The target is a MarR family transcriptional regulator from a Candidatus Bathyarchaeota archaeon: MARISVFKGRDARLNKAIFWILAKQGSLTIYDLWRKLRTQRDFAYIPYNTVNRRVRALEEKGYIEKSGERKTKTGFSVKLYQLSARAYLALLLDRINLDDFIEKAPHDSIIAAISAIIFSG

The starting design is a 92-residue minibinder: SEKKLDELEKLLDKAEKADGPDAWKILQKIVAVLKEIPDKKMSKKEKKRYKKLLKRAFKLMFKAMDKNPSFFSPPSPAPLIAAIFPYVASNQ

Folding the sequences together gives this model.
Amino acid sequence: MARISVFKGRDARLNKAIFWILAKQGSLTIYDLWRKLRTQRDFAYIPYNTVNRRVRALEEKGYIEKSGERKTKTGFSVKLYQLSARAYLALLLDRINLDDFIEKAPHDSIIAAISAIIFSG
Amino acid sequence: SEKKLDELEKLLDKAEKADGPDAWKILQKIVAVLKEIPDKKMSKKEKKRYKKLLKRAFKLMFKAMDKNPSFFSPPSPAPLIAAIFPYVASNQ
């Protein structure tokens, strides 16, 4: 079965964890995301800079996007980040059995899924 | 039906050899051909071939997405979620 590259390799677990946190929360700063990652056993000691670099890489690949700004207690603006539609698609496709989808789904549903991906721009 | 499957396979062959932007354009043509296929009138053998060609199309689409993030820029995730949510195995 084909798998999208964001869920392959050494960064796959961290990428998924970031995606699921953002999917549940909507928009977060990198600091808030880092704090939430540290509540998970696998990432209890993850450095902030590791999370920052990972978010920047995911943004470069089109999975994460800036969604706004929030002011800190000291008045500085910090960027908020959210999943792009591309990231939601990647999460859904990672959870779907592609063979079962092709075998069981109505023809129109399969075409709608392909069309949504190809003509989404 | 066999004629449309031959056309689909030919386009897939071209797209698999193409560079990213050209592959994406051929994928658009593949969608047009897919919409013309009368799934109700396919034999058991034709349906088996068709499903293999669909798997190839999805593989190619994932490859194109990986190489060309700027080609995929939807305004909202909601329509994509609605289209495939019934087939998601997850309820975490």

The site is a largely helical, hydrophobic surface. Binder helix 2 lies against target Ile111, Ile118 and Phe119. Helix 3 covers target Ile102, Ile110 and Ile114, with salt bridges to Asp99 and Glu103. A loop then leads into helix 4, which meets target Leu89, Leu92 and Phe101. All structures and binding effects here come from prediction, and none has been measured.

## Trial 1: L54F/P77R

L54F/P77R is expected to hurt. Binder Leu54 rests against target Ile102 and Ile110, while Pro77 grazes Ala85 and Tyr88. The variant cannot be placed reliably, so contacts cannot tell us whether the larger ring or the new charge is responsible.

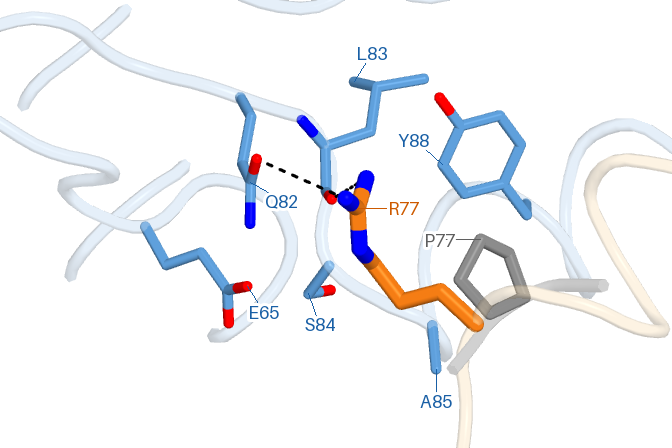
P77R near target Glu65, Ala85 and Tyr88, with the old side chain gray, the new one orange and target residues blue. These views use one predicted model apiece and draw its polar contacts as dashes; the discussion ignores those that don't recur across predictions.

## Trial 2: L80I/I84E

For L80I/I84E, the predicted effect is negative, and the binding geometry is again uncertain. Binder Leu80 contacts target Leu89 and Ala116, and Ile84 contacts Leu92 and Phe101. Burying a carboxylate among such residues is a plausible cost, though the edits are not separated.

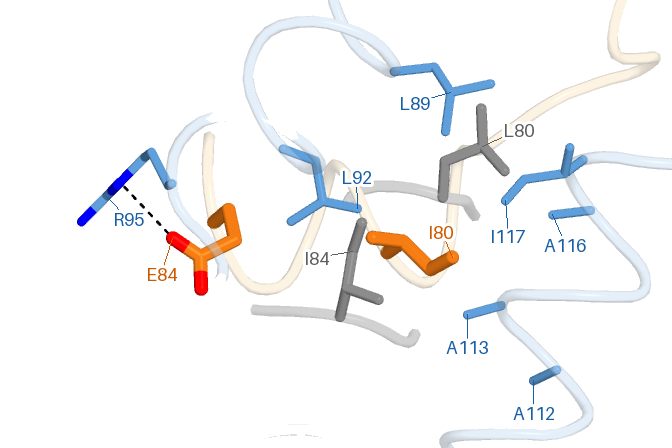
L80I/I84E near target Leu89, Leu92 and Ala116.

## Trial 3: P75T/L80F/Y87F

P75T/L80F/Y87F outperforms the start in silico and becomes the running best. Binder Phe80 keeps the leucine's partners and adds target Leu92, Leu93, Ile96, Ala113 and Ile117. Phe87 lies along target Asp100, Phe101, Lys104 and Ala105, while Thr75 stays peripheral. Fuller hydrophobic packing at 80 is an attractive explanation, but the credit belongs to the set.

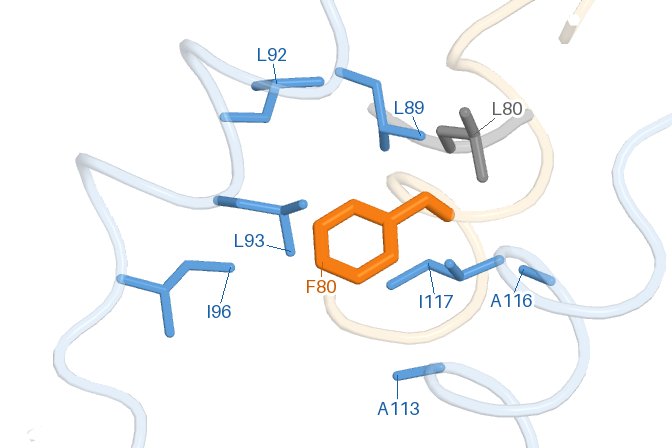
L80F among target Leu89, Leu92, Leu93, Ile96 and Ile117.

## Trial 4: S73P/S76A

S73P/S76A is predicted to be helpful and is carried forward. Binder Ser73 has no stable partner, whereas Pro73 meets target Leu89, Ile117 and Ser120. Ala76 gives up a faint contact with target Ala85. Proline may both stiffen the loop and offer a nonpolar surface.

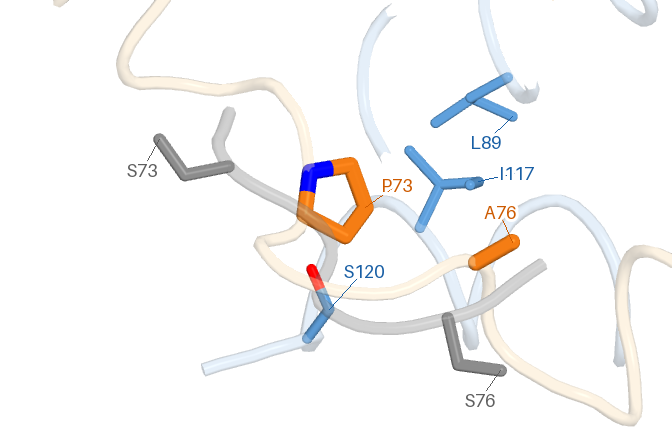
S73P/S76A with target Leu89, Ile117 and Ser120, the old binder overlaid on the new pose.

## Trial 5: F87W

F87W underperforms the running best in silico. The indole reaches the same target residues as the phenyl ring, but a backbone hydrogen bond to target Asn97 disappears, as do the salt bridges from binder Lys51 and Lys55. The extra bulk may nudge the binder without finding new surface.

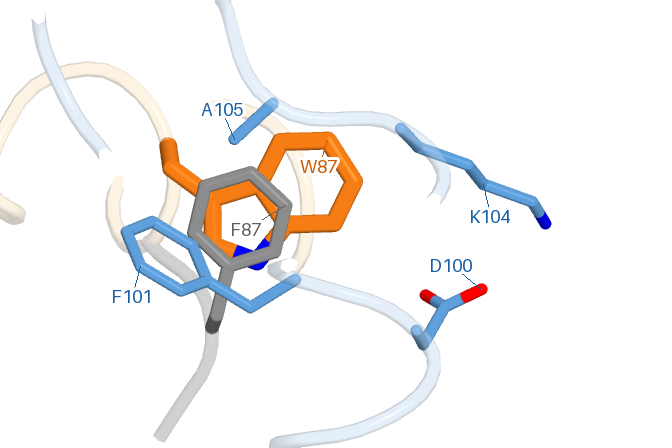
F87W beside target Asp100, Phe101, Lys104 and Ala105, the old binder overlaid on the new pose.

## Trial 6: L27K/L54F

L27K/L54F is expected to hurt badly. Binder Lys27 still touches target Ile118, but brings a charge to a greasy spot. Phe54 adds target Ile114, yet the binder shifts and its Lys35 loses a hydrogen bond to target Ser115. Both variants with Phe54 have fared poorly, which suggests crowding without proving it.

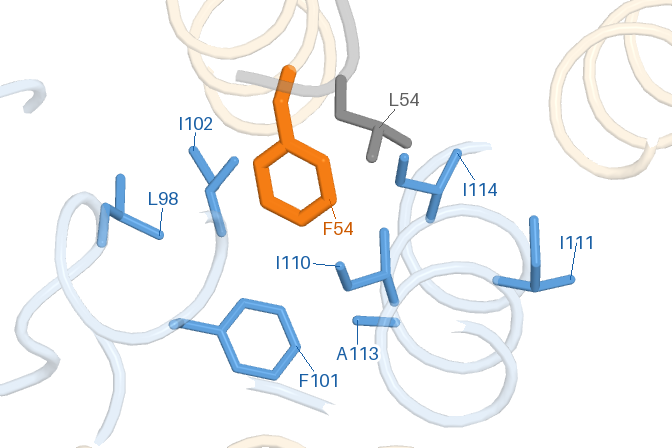
L54F against target Ile102, Ile110 and Ile114.

## Trial 7: Q28D/K55L/P73Q

The predicted effect of Q28D/K55L/P73Q is strongly negative. Binder Asp28 largely withdraws from target Ile118 and Phe119. Leu55 trades the salt bridge with target Asp99 for contact with Leu98 and Ile102, and Gln73 only brushes target Ser120. Any of these losses could contribute.

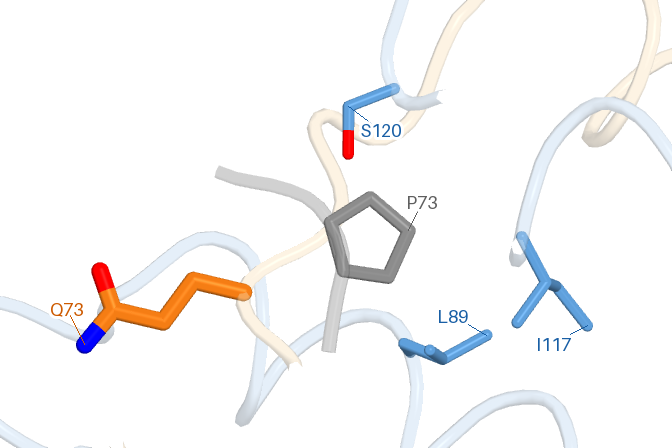
P73Q near target Leu89, Ile117 and Ser120.

## Trial 8: Q28N

Q28N is predicted to be harmless but offers no gain, so Gln28 stays. The shorter amide only skims target Ile118 and Phe119, suggesting that close packing from this position matters little.

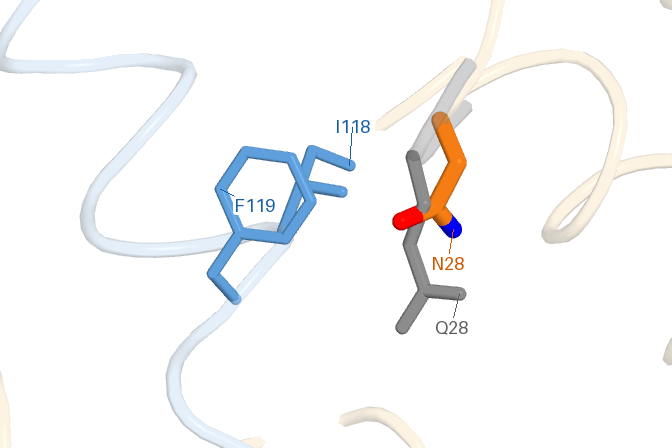
Q28N beside target Ile118 and Phe119.

## Trial 9: F62Y

F62Y is expected to help greatly and joins the running best. Binder Phe62 touches target Arg3 and Leu93. Tyr62 keeps Leu93, settles against Ile4, Leu89 and Ala90, and hydrogen-bonds to target Tyr63. Nearby, binder Phe58 gains target Leu92. A polar tip seems to suit this spot, where hydrophobic surface borders a hydrogen-bonding partner.

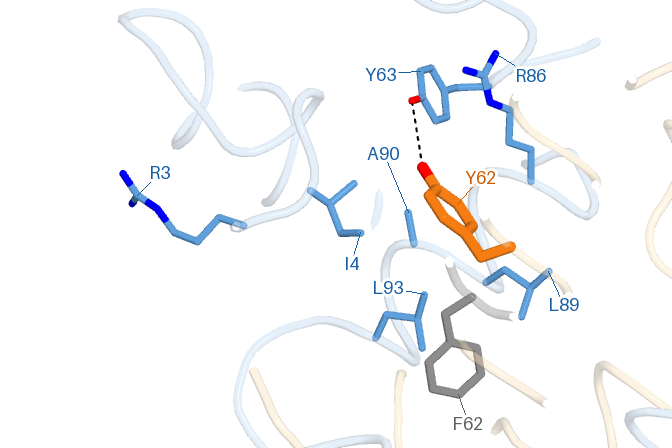
F62Y among target Ile4, Tyr63, Leu89, Ala90 and Leu93.

## Trial 10: I84P/N91T

I84P/N91T underperforms severely in silico, with no dependable placement on the target. Binder Ile84 sits against target Tyr88, Leu92 and Phe101, and Asn91 hydrogen-bonds to Arg95 and Asp100. Proline probably disrupts helix 4, although replacing the asparagine may also cost something.

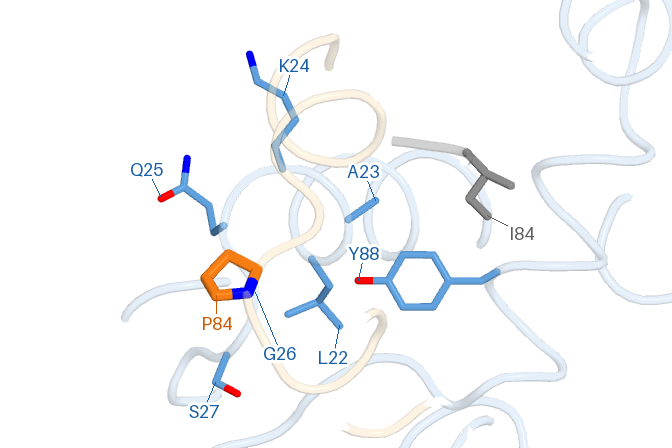
I84P with target Ala23, Lys24 and Tyr88, the variant overlaid on the earlier design's pose.

## Trial 11: I84L

I84L is predicted to be very harmful. Binder Leu84 keeps target Phe101 but exchanges Tyr88 and Leu92 for Ile96 and Ala113, and the binder moves. Since the two side chains are isomers, the position appears to depend on exact shape as well as hydrophobicity.

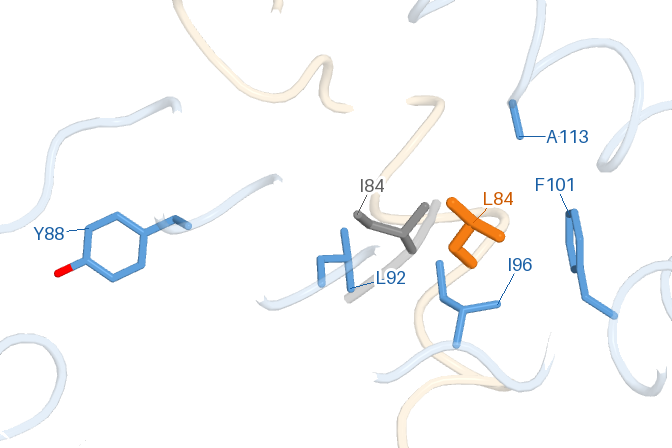
I84L among target Tyr88, Leu92, Ile96, Phe101 and Ala113.

## Trial 12: L27V/K55W

For L27V/K55W, the predicted effect is sharply negative. Binder Val27 retains target Ile118. Trp55 reaches target Met1 and hydrogen-bonds to Asp99, but cannot form lysine's salt bridge. Helix 2 also loses contact with target Ile114 and Ser115, so either the missing charge or looser packing could be responsible.

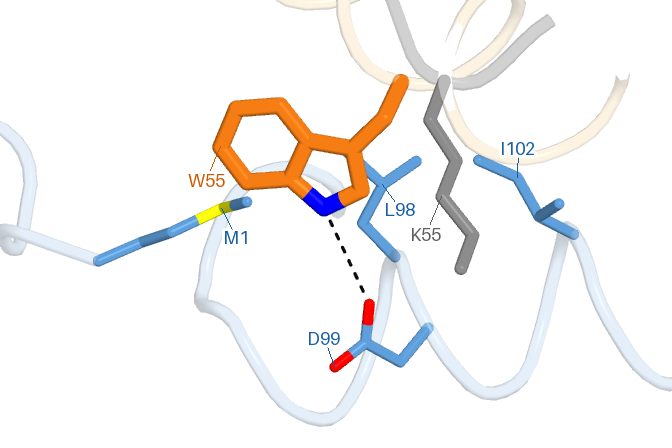
K55W beside target Met1, Leu98, Asp99 and Ile102.

## Trial 13: L27N/I84M

L27N/I84M is expected to hurt considerably. Binder Asn27 puts a polar group against target Ile118. Met84, like leucine, leaves target Tyr88 for Ile96 and Ala113, and the pose moves again. That fits a shape requirement at 84, though Asn27 may share the blame.

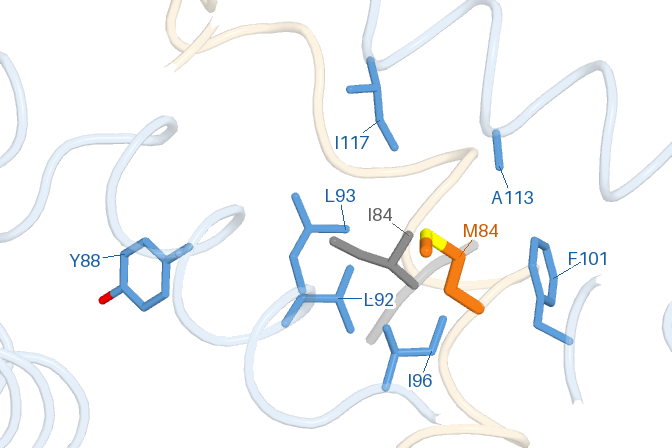
I84M among target Tyr88, Leu92, Ile96, Phe101 and Ala113.

## Trial 14: I37V/P73A/P79A

I37V/P73A/P79A underperforms in silico. Binder positions 37 and 79 remain marginal to the interface, while Ala73 leaves target Ile117 and forms a backbone hydrogen bond with Ser120. The binder shifts, perhaps because removing two prolines loosens the approach to helix 4.

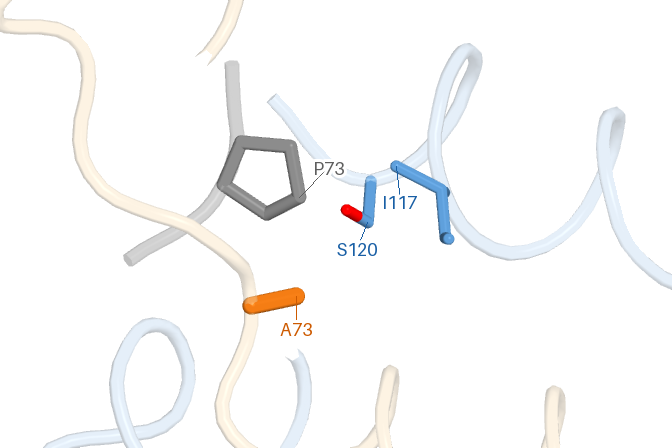
P73A near target Ile117 and Ser120.

## Trial 15: Q92I

Q92I is predicted to be highly harmful. The binder's terminal residue still touches target Trp20, but its backbone hydrogen bond to Arg95 is gone and the pose changes. Gln92 may help anchor the tail, although the local contacts hardly explain so large an effect.

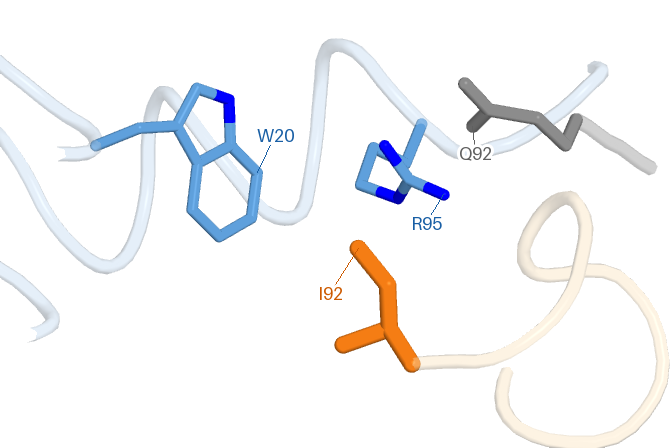
Q92I beside target Trp20 and Arg95, the old binder overlaid on the new pose.

## Trial 16: F58Y/T75F/F87Q

The predicted effect of F58Y/T75F/F87Q is heavily negative. Binder Tyr58 hydrogen-bonds to the backbone of target Ile110 and Ile114, but loses Leu92 and Ala113. Phe75 forfeits threonine's hydrogen bond to target Glu65, and Gln87 has no lasting partner. The new bonds apparently fail to offset these combined losses.

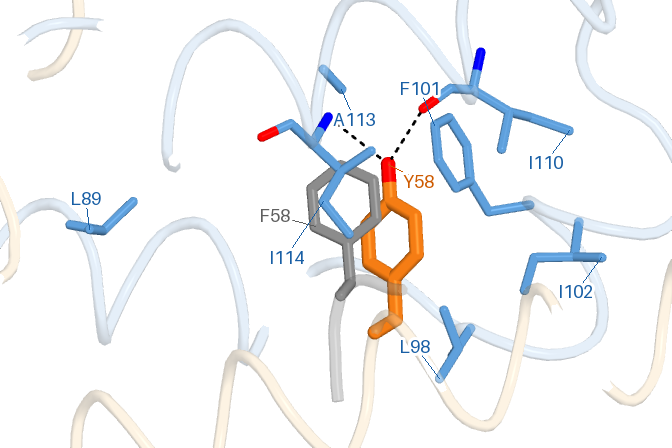
F58Y among target Leu98, Phe101, Ile102, Ile110 and Ile114.

## Trial 17: F58Y/Y62W/I84V

F58Y/Y62W/I84V is expected to hurt a great deal. Binder Tyr58 behaves as before, and its hydroxyl may be a poor fit for so nonpolar a pocket. Trp62 touches target Leu93 and Ile96 but loses the Tyr63 hydrogen bond, while Val84 loses target Tyr88 and Leu92. No single edit can be blamed.

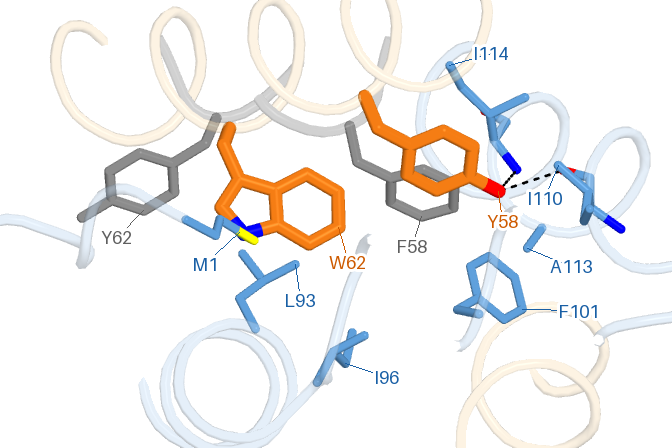
F58Y/Y62W near target Leu93, Ile96, Phe101, Ile110 and Ile114.

## Trial 18: F87L

F87L underperforms by a wide margin in silico. Binder Leu87 keeps target Phe101 and Lys104 but no longer reaches Asp100 or Ala105. Taken with the tryptophan result, this suggests that a flat, six-membered ring best matches the patch.

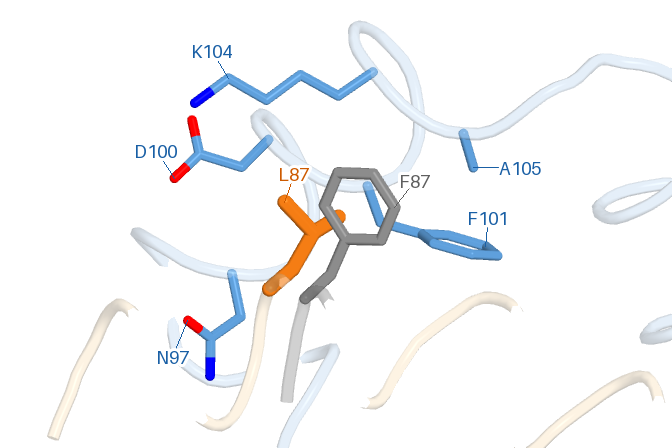
F87L beside target Asp100, Phe101, Lys104 and Ala105.

## Trial 19: Y62Q/F87Y

Y62Q/F87Y is predicted to be roughly neutral and is not adopted. Binder Tyr87 preserves the phenylalanine's contacts. Gln62 keeps target Leu89 and Leu93 but loses Ile4, Ala90 and the Tyr63 hydrogen bond. That bond therefore seems dispensable, unless Tyr87 compensates, and the contacts do not explain why glutamine is tolerated.

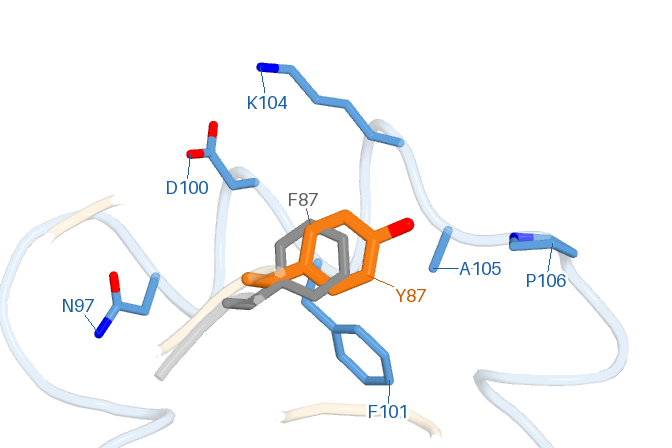
F87Y beside target Asp100, Phe101, Lys104 and Ala105.

## The resulting design

The overall best comes from trial 9 and carries F62Y/S73P/P75T/S76A/L80F/Y87F. It far outperforms the start in silico, and its interface is modelled with confidence.

Its sequence is: SEKKLDELEKLLDKAEKADGPDAWKILQKIVAVLKEIPDKKMSKKEKKRYKKLLKRAFKLMYKAMDKNPSFFPPTAPAPFIAAIFPFVASNQ

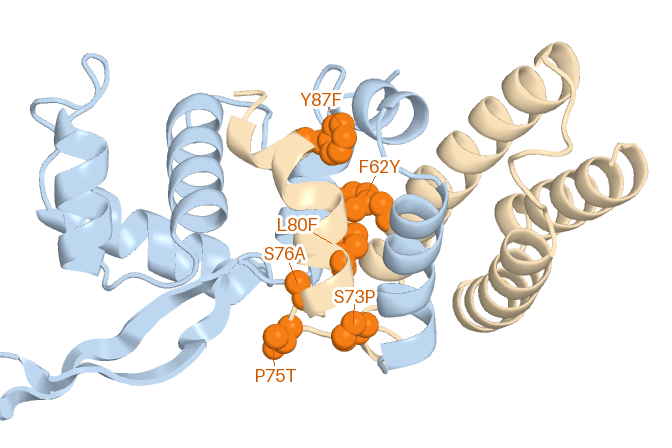
The final complex, with the target pale blue, the binder pale orange and side chains that differ from the start as orange spheres.

## What this target wants

The predictions favor a closely fitted hydrophobic core. Binder Phe58 sits among target Leu98, Phe101, Ile102, Ile110 and Ile114, while Phe80 covers Leu89 and Ile117. Position 84 prefers isoleucine, with even leucine costly. Position 87 suits phenylalanine, and probably tyrosine, better than tryptophan or leucine. At 62, tyrosine clearly beats phenylalanine, though glutamine is tolerated alongside Tyr87.

Around that core, the favored design keeps Leu27 against target Ile118, Leu54 against Ile102 and Ile110, Pro73 against Ile117, and Lys55 paired with Asp99. Support for these comes only from combined edits. Gln92 is preferred over isoleucine at the tail, while position 28 accepts either amide.

The predictions argue against charge or proline at 84, and more tentatively against polar residues at 27, a hydroxyl at 58 and extra bulk at 54. New contacts alone are a poor guide, since many variants gain some while losing packing or shifting the binder elsewhere.